User: The target is an (S)-ureidoglycine aminohydrolase cupin domain-containing protein. Its site mixes arginines, glutamates, exposed backbone and small nonpolar patches. How can a nanobody satisfy groups so different in chemistry?

Target: MPLERIRLDDDSSFTAPTPVGAPLGQPVAHACTAGHRNVPDGKGSTGVWECSPGQFRRQVMEAEYSYIVSGEGSFTPDDGETIEFRAGDALYFTANTQGTWTIRQAVRKTYLILG

Starting nanobody: QVQLQESGGGLVQAGGSLRLSCTTSGFTDGVYVMSWFRQAPGEEREFVGAISRASGRTDYADSVEGRFTISRDNAKNTFYLQMNSLKTEDTAVYYCARDGNQPYFTREAEFYDVWGQGTQVTVSS

Co-folded model of the target and the binder:
Amino acid sequence: MPLERIRLDDDSSFTAPTPVGAPLGQPVAHACTAGHRNVPDGKGSTGVWECSPGQFRRQVMEAEYSYIVSGEGSFTPDDGETIEFRAGDALYFTANTQGTWTIRQAVRKTYLILG
Amino acid sequence: QVQLQESGGGLVQAGGSLRLSCTTSGFTDGVYVMSWFRQAPGEEREFVGAISRASGRTDYADSVEGRFTISRDNAKNTFYLQMNSLKTEDTAVYYCARDGNQPYFTREAEFYDVWGQGTQVTVSS
């Protein structure tokens, strides 16, 4: 049976937060995940991501569709305009998007990464 | 403390094979990406390949695709780089690295926060 439910509000299921790899200044954001699982046949993955406030560089190498469950911030592509987001927004990243996250209120999002 | 330890390097003839291991310690279970990088003398550090710990999906540099395979043994907290059909240009110090809080692949070294000490691979003609 392929149906699976992902609880977006289950705080107890998150991994321990770890610092982001390319932070810019203070505070240093920490991220964690919950409910990560493969889409069958290696075609992607899905789960829940949470990130504390901070600014950091990141590459989104695989395409991704995400929904922002809570929090707010922005993403500034290296060669584009800053995109503001908040709870209720969805984000669509094409493959190999690179830029800067600015998290102002801790963000929780659910994601589908496309293989 | 979070640590990575490479092993399995050595001297091998061109056309031969070698398997490197990367053992992790101090890591909790989680979603992260492990990568192999290499650095030849006088060169910049070069991406070799990556594996998602959770999904097992892999990504390889063009220069090694079809010759190198990355795998994992989650029960042993160990990641492997199987290197086949080795060429003299594969001679380098090989490093494993972790991006510890992200399910996302990246080929850029700046995004990896934990690095091993490296293991030397020398491919003789």

Model: Polar groups need partners to replace the water they lose, while nonpolar patches need a close fit. Nothing here is assayed: every structure and binding effect is a model's prediction. Numbering is sequential along each chain, not an antibody scheme. Each design mutates the baseline, the best binder so far, and only improvements carry forward.

User: Binder Arg98, at the base of CDR3, has no stable target contact. How does Arg98Ser alter recognition?

Model: Predicted recognition worsens, and no reliable pose emerges. Contacts don't explain this; the arginine may support the loop's shape.

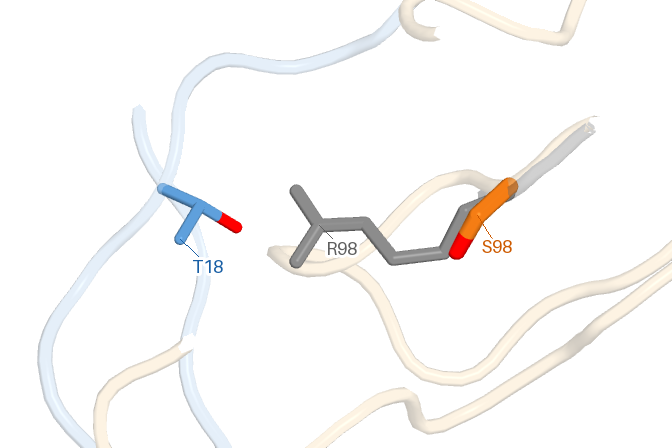
Arg98Ser overlaid on the baseline pose near target Thr18, with the old side chain gray, the new orange and target residues blue. In every panel, a dashed line is a polar contact in that particular model; the text follows the consensus of the predictions, so the two can differ.

User: Binder Thr28 in CDR1 has no lasting contact, Ser55 in CDR2 grazes target Asn38, and Phe111 in CDR3 rests against target Ala22, Arg57, Arg58, Gln59 and Gln98. True or false: Thr28Asn, Ser55Thr and Phe111Arg together would outperform the baseline.

Model: False, the design is predicted to underperform badly, with its placement uncertain. A positive charge beside two target arginines is a plausible cause, though it isn't isolated.

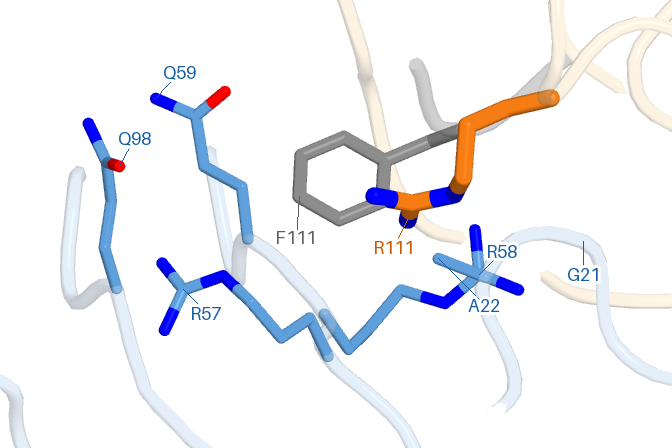
Phe111Arg beside target Ala22, Arg57, Arg58 and Gln59.

User: The binder's own Arg57, in CDR2, lies against target Gly42 and Gly44 and forms a salt bridge with Glu62. Does Arg57Trp improve binding over the baseline?

Model: No, predicted binding declines, without a dependable pose. Tryptophan is bulky and neutral, so losing the charge pair probably matters.

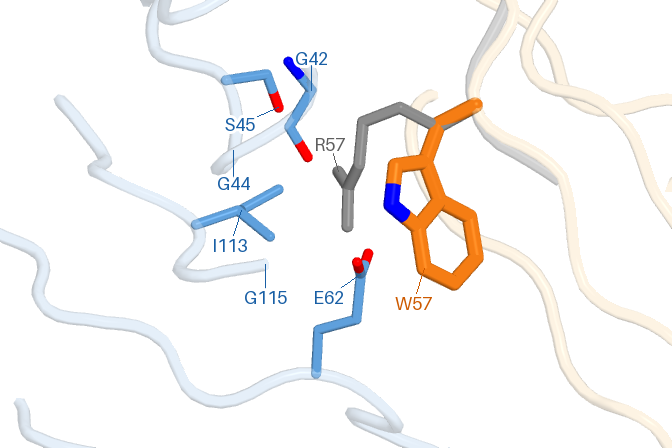
Arg57Trp overlaid on the baseline pose near target Gly42, Gly44 and Glu62.

User: Binder Val31 in CDR1 sits against target Thr33 and His36. Does Val31Tyr disrupt association?

Model: Yes, modelled association is disrupted. The new contacts are uncertain, but the ring may be too large for this spot.

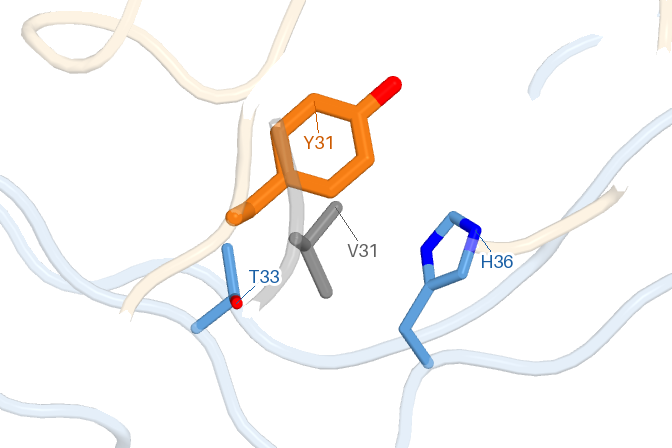
Val31Tyr overlaid on the baseline pose near target Thr33 and His36.

User: In CDR3, Pro103 meets target Tyr111 and Ile113, while Phe105 covers target Met61 and Glu62. How do Pro103Glu and Phe105Tyr alter recognition?

Model: Recognition is expected to worsen, with no clear binding arrangement. Replacing rigid proline with a charge on a nonpolar patch seems costly, although the added hydroxyl could contribute.

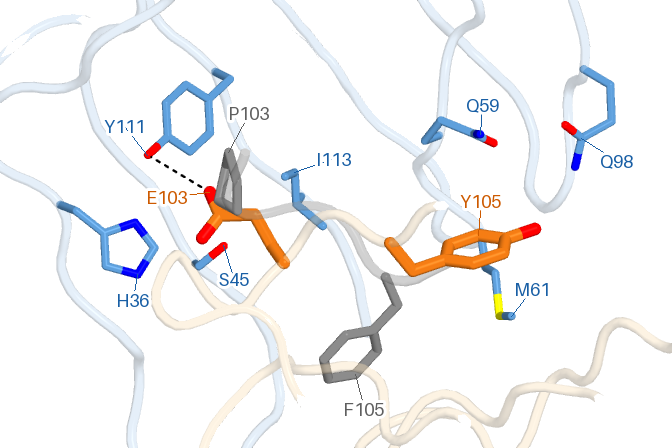
Pro103Glu and Phe105Tyr with target Met61, Tyr111 and Ile113.

User: Binder Ala54 in CDR2 just brushes target His36 and Asn38. True or false: Ala54Ser would outperform the baseline.

Model: False, the prediction is roughly a tie. Serine brushes the same residues, apparently finding no partner for its hydroxyl, and binder Phe105 loses contact with target Glu62.

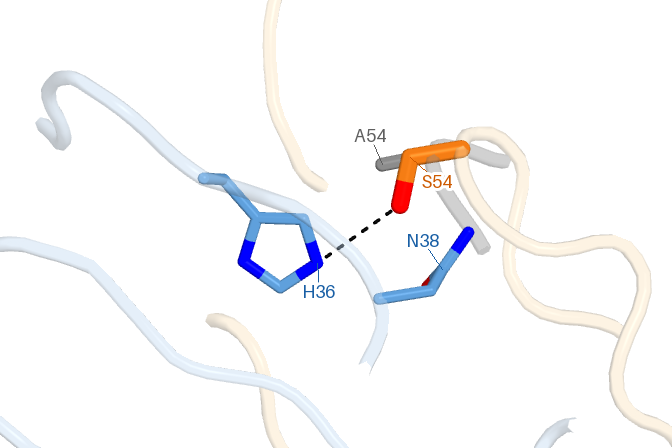
Ala54Ser beside target His36 and Asn38.

User: Binder Arg57 pairs with target Glu62, and Thr106 in CDR3 hydrogen-bonds to target Gln59. Do Arg57Phe and Thr106Tyr improve binding?

Model: No, computed binding declines and the pose is unresolved. Removing the salt bridge may suffice, leaving the tyrosine's effect unknown.

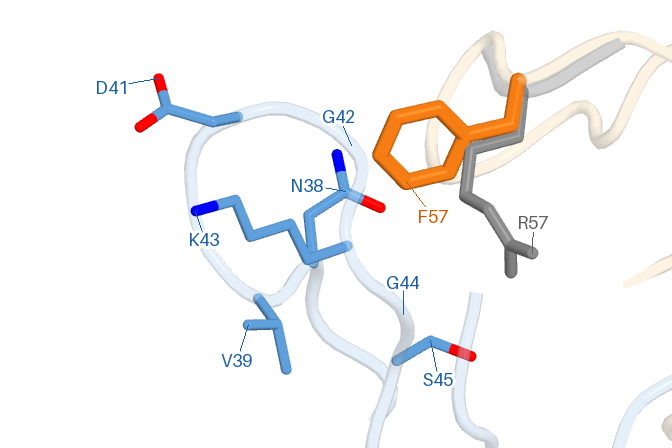
Arg57Phe overlaid on the baseline pose near target Asn38, Gly42 and Gly44.

User: In CDR3, Asn101 hydrogen-bonds to target Thr18 and touches Ala31, while Gln102 leans on target Arg58. Do Asn101Asp and Gln102Asp disrupt association?

Model: Yes, association is predicted to suffer, with no trustworthy pose. Adjacent carboxylates may repel each other, and neither donates hydrogen bonds as an amide can.

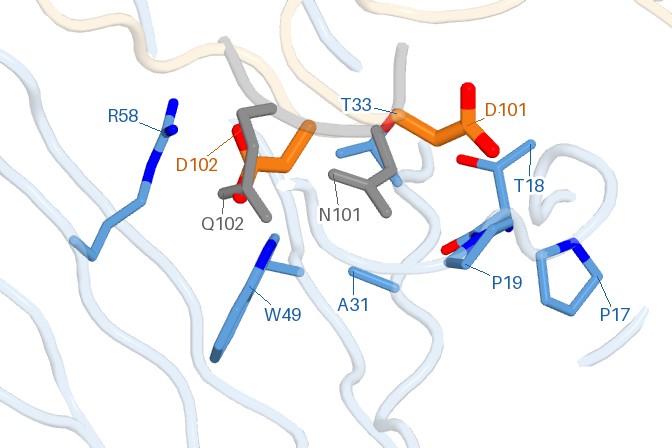
Asn101Asp and Gln102Asp overlaid on the baseline pose near target Thr18, Ala31 and Arg58.

User: How does Asn101Pro alone, replacing that same partner of target Thr18, alter recognition?

Model: Modelled recognition worsens, and the contacts can't be assigned. Proline removes the amide and restricts the backbone; either could unsettle the loop.

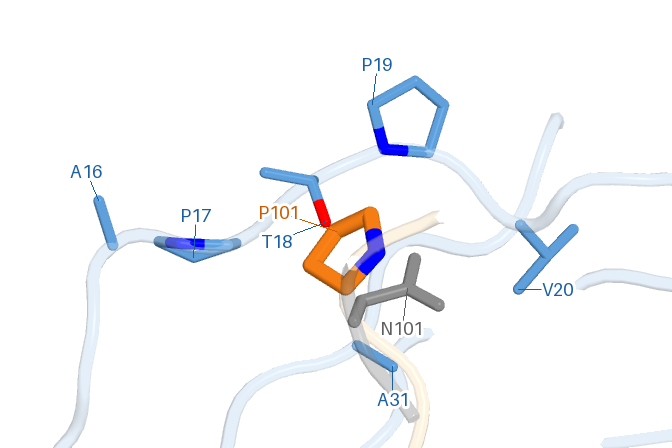
Asn101Pro overlaid on the baseline pose near target Ala16, Thr18 and Ala31.

User: Tyr104 in CDR3 hydrogen-bonds to target Glu64 and Lys109, touches Ile113, and bonds through its backbone to Arg58. True or false: Tyr104Val with Arg57Tyr, which replaces the partner of target Glu62, would outperform the baseline.

Model: False, it is predicted to fall far behind, without a credible pose. Losing polar anchors in two loops at once is the likely reason.

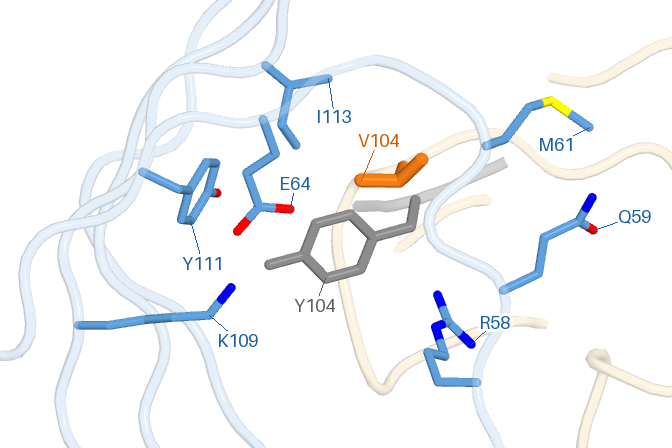
Tyr104Val with target Arg58, Glu64, Lys109 and Ile113.

User: In CDR3, Asp99 pairs with target Arg58, Gly100 skims target Thr18, and Arg107 touches target Met61 while its backbone bonds to Gln59. Do Asp99Glu, Gly100Asp and Arg107Asn improve binding?

Model: No, predicted binding is on a par. Glu99 keeps the salt bridge, while Asp100 adds another to target Arg58, touches Val20 and bonds to the Gly21 backbone. Binder Asn107 retains the old contacts and adds a hydrogen bond to target Gln59. The cost of shedding water may cancel these gains.

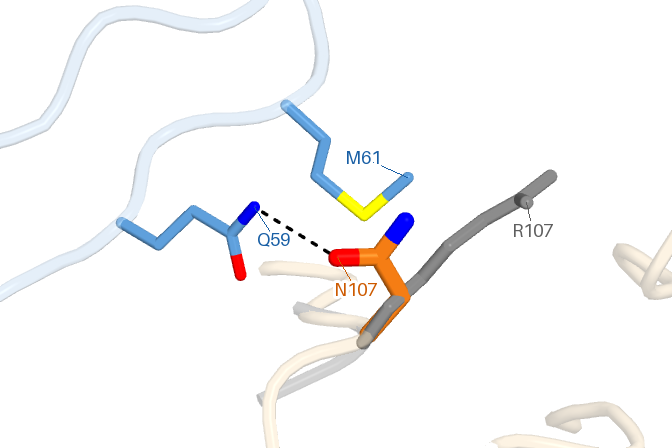
Arg107Asn beside target Gln59 and Met61.

User: Binder Val31 contacts target Thr33 and His36, and Tyr104 bonds to target Glu64 and Lys109. Do Val31Tyr and Tyr104Asp disrupt association?

Model: Yes, computed association is disrupted and the geometry is doubtful. Val31Tyr is already unfavorable alone, and aspartate might also repel target Glu64.

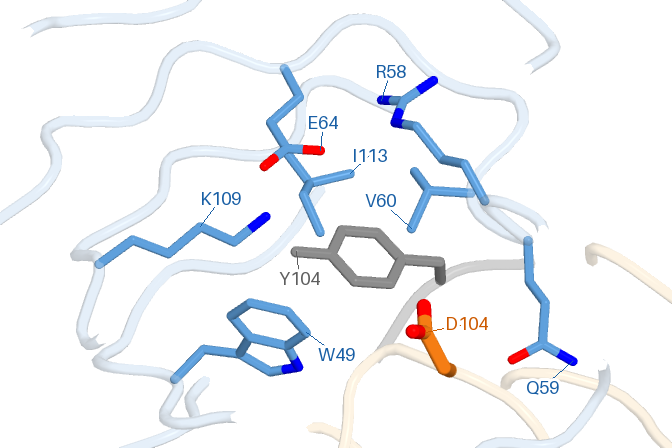
Tyr104Asp with target Arg58, Glu64 and Lys109.

User: How do Tyr104Trp and Phe111Trp, enlarging the rings against target Glu64 and target Arg57 to Gln59 respectively, alter recognition?

Model: Predicted recognition is essentially unchanged. Trp104 still bonds to target Glu64 and Arg58 and reaches Trp49 and Val60, but loses the Lys109 hydrogen bond and Ile113 contact. Trp111 gains a bond to the target Arg57 backbone and loses contact with Gln98. These exchanges seem to balance.

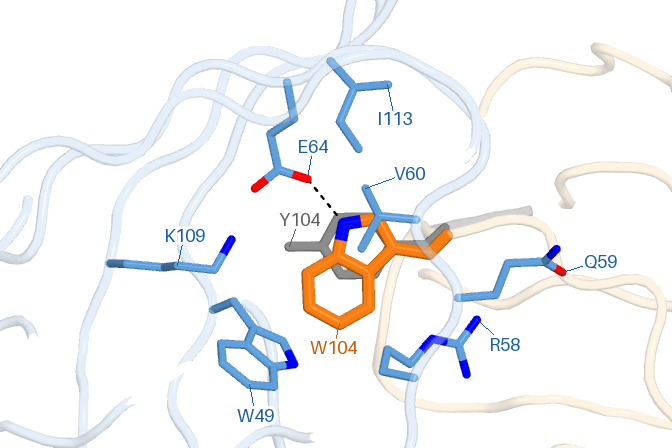
Tyr104Trp among target Trp49, Val60, Glu64 and Lys109.

User: Binder Arg57 still pairs with target Glu62. True or false: the smaller, polar Arg57Asn would outperform the baseline.

Model: False, it is expected to underperform, with no settled pose. Like the aromatics, asparagine lacks the positive charge this position appears to need.

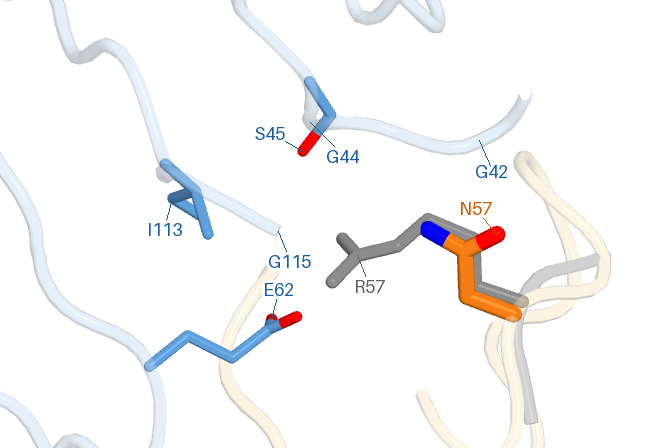
Arg57Asn near target Gly42, Gly44 and Glu62.

User: Binder Asp113, late in CDR3, scarcely reaches target Pro19 and Gly21. Does Asp113Leu improve binding?

Model: Yes, predicted binding improves, making this the baseline. Leucine settles onto both residues, probably suiting that nonpolar loop better than a carboxylate does. Binder Asn101 and Tyr104 gain contact with target Thr15 and Trp49, respectively, while binder Gln102 and Phe105 loosen from target Arg58 and Glu62.

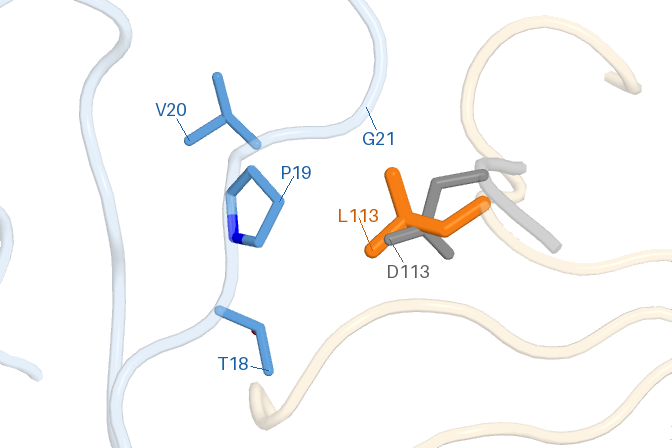
Asp113Leu beside target Pro19, Val20 and Gly21.

User: Binder Gln102 now only grazes target Thr33, Trp49 and Arg58. Does Gln102Asp disrupt association?

Model: Yes, modelled association is disrupted. Aspartate touches target Trp49 and forms a salt bridge with Arg58. However, binder Asn101 loses its bond to the target Ala16 backbone and its packing against Thr18, and binder Tyr104 loses its backbone bond to target Arg58. The new pair apparently costs its neighbors too much.

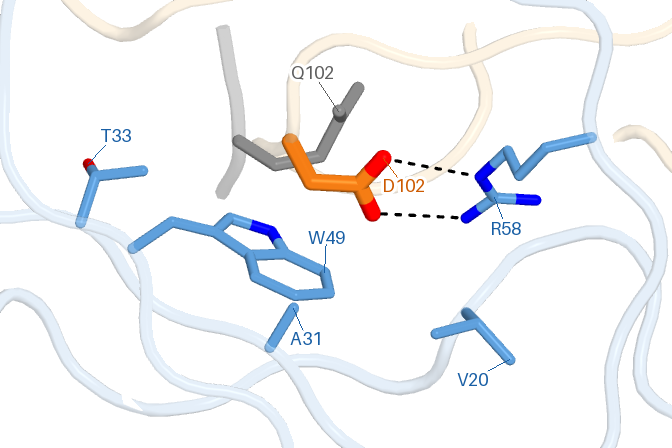
Gln102Asp with target Thr33, Trp49 and Arg58.

User: Binder Ala54 lightly touches target His36, and Thr106 bonds to target Gln59. How do Ala54Ser and Thr106Gln alter recognition?

Model: Predicted recognition improves, and both join Asp113Leu in the baseline. Ser54 hydrogen-bonds to target His36 and, through its backbone, Asn38. Gln106 bonds to target Arg58 and the Gln59 backbone. Binder Asn101 loses packing against target Thr18, and binder Tyr104 loses its contact with target Trp49 and backbone bond to Arg58. The earlier Ala54Ser tie suggests glutamine's longer reach helps, but that comparison uses a different baseline.

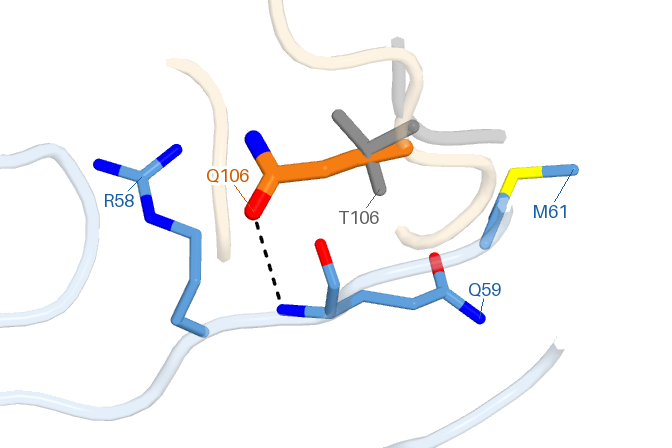
Thr106Gln beside target Arg58, Gln59 and Met61.

User: Binder Gln102 now touches target Ala31 and bonds to Trp49 and Arg58. Tyr104 still engages target Glu64, Lys109 and Ile113, while Tyr112, also in CDR3, has no persistent contact. True or false: Gln102Asp, Tyr104Asn and Tyr112Leu together would outperform the baseline.

Model: True, they are predicted to outperform it, and all are kept. Asp102 forms a salt bridge with target Arg58, Asn104 retains only the bond to target Glu64, and Leu112 skims target Gly21. Binder Asn101 gains hydrogen bonds to target Thr15, Thr18 and the Ala31 backbone, giving up Thr15 packing and a backbone bond to Thr33. Binder Pro103 loses contact with target His36. A smaller residue at 104 might let the loop accommodate Asp102, but no single mutation can take the credit.

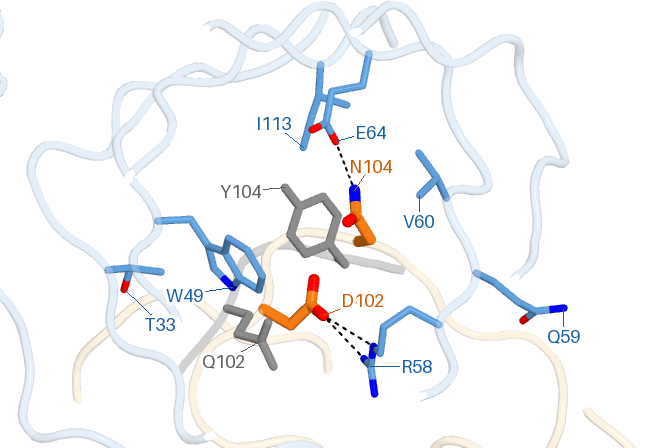
Tyr104Asn and Gln102Asp with target Trp49, Arg58 and Glu64.

User: Which design is best overall?

Model: The one carrying Ala54Ser, Gln102Asp, Tyr104Asn, Thr106Gln, Tyr112Leu and Asp113Leu. It is predicted to bind far better than the start, with a confidently modelled interface.

Final nanobody: QVQLQESGGGLVQAGGSLRLSCTTSGFTDGVYVMSWFRQAPGEEREFVGAISRSSGRTDYADSVEGRFTISRDNAKNTFYLQMNSLKTEDTAVYYCARDGNDPNFQREAEFLLVWGQGTQVTVSS

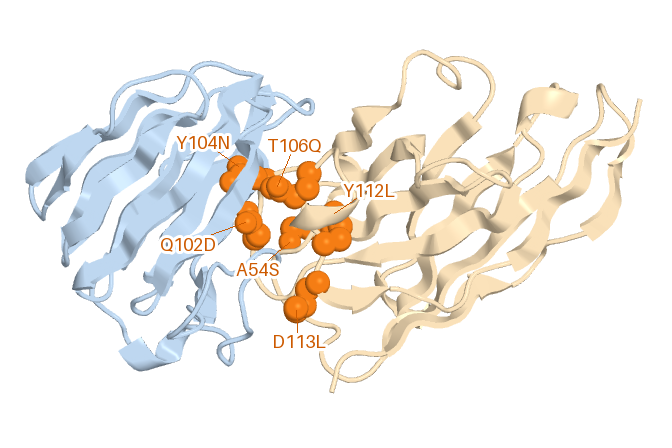
The final complex, with the target pale blue, the binder pale orange and mutated side chains as orange spheres.

User: What does this target want from a binder?

Model: The predictions favor complementary charges: binder Arg57 against target Glu62, binder Asp99 and Asp102 around target Arg58, and binder Glu110 against target Arg57. Asp102 depends on context, appearing in an improvement only alongside other mutations.

They also favor neutral hydrogen-bonding groups: Asn101 among target Thr15, Thr18 and Thr33, Gln106 at the target Gln59 backbone, and a donor at 104, not necessarily aromatic, for target Glu64. Nonpolar contact comes from binder Phe27, Val31, Pro103, Phe105 and Phe111, with Leu113 covering target Pro19 and Gly21.

They disfavor replacing binder Arg57, serine at 98, proline at 101 and tyrosine at 31. Less certainly, since these come only in combinations, they argue against acids at 101, 103 or 104 and arginine at 111. A new polar contact looks most useful when the surrounding loop can keep its own partners.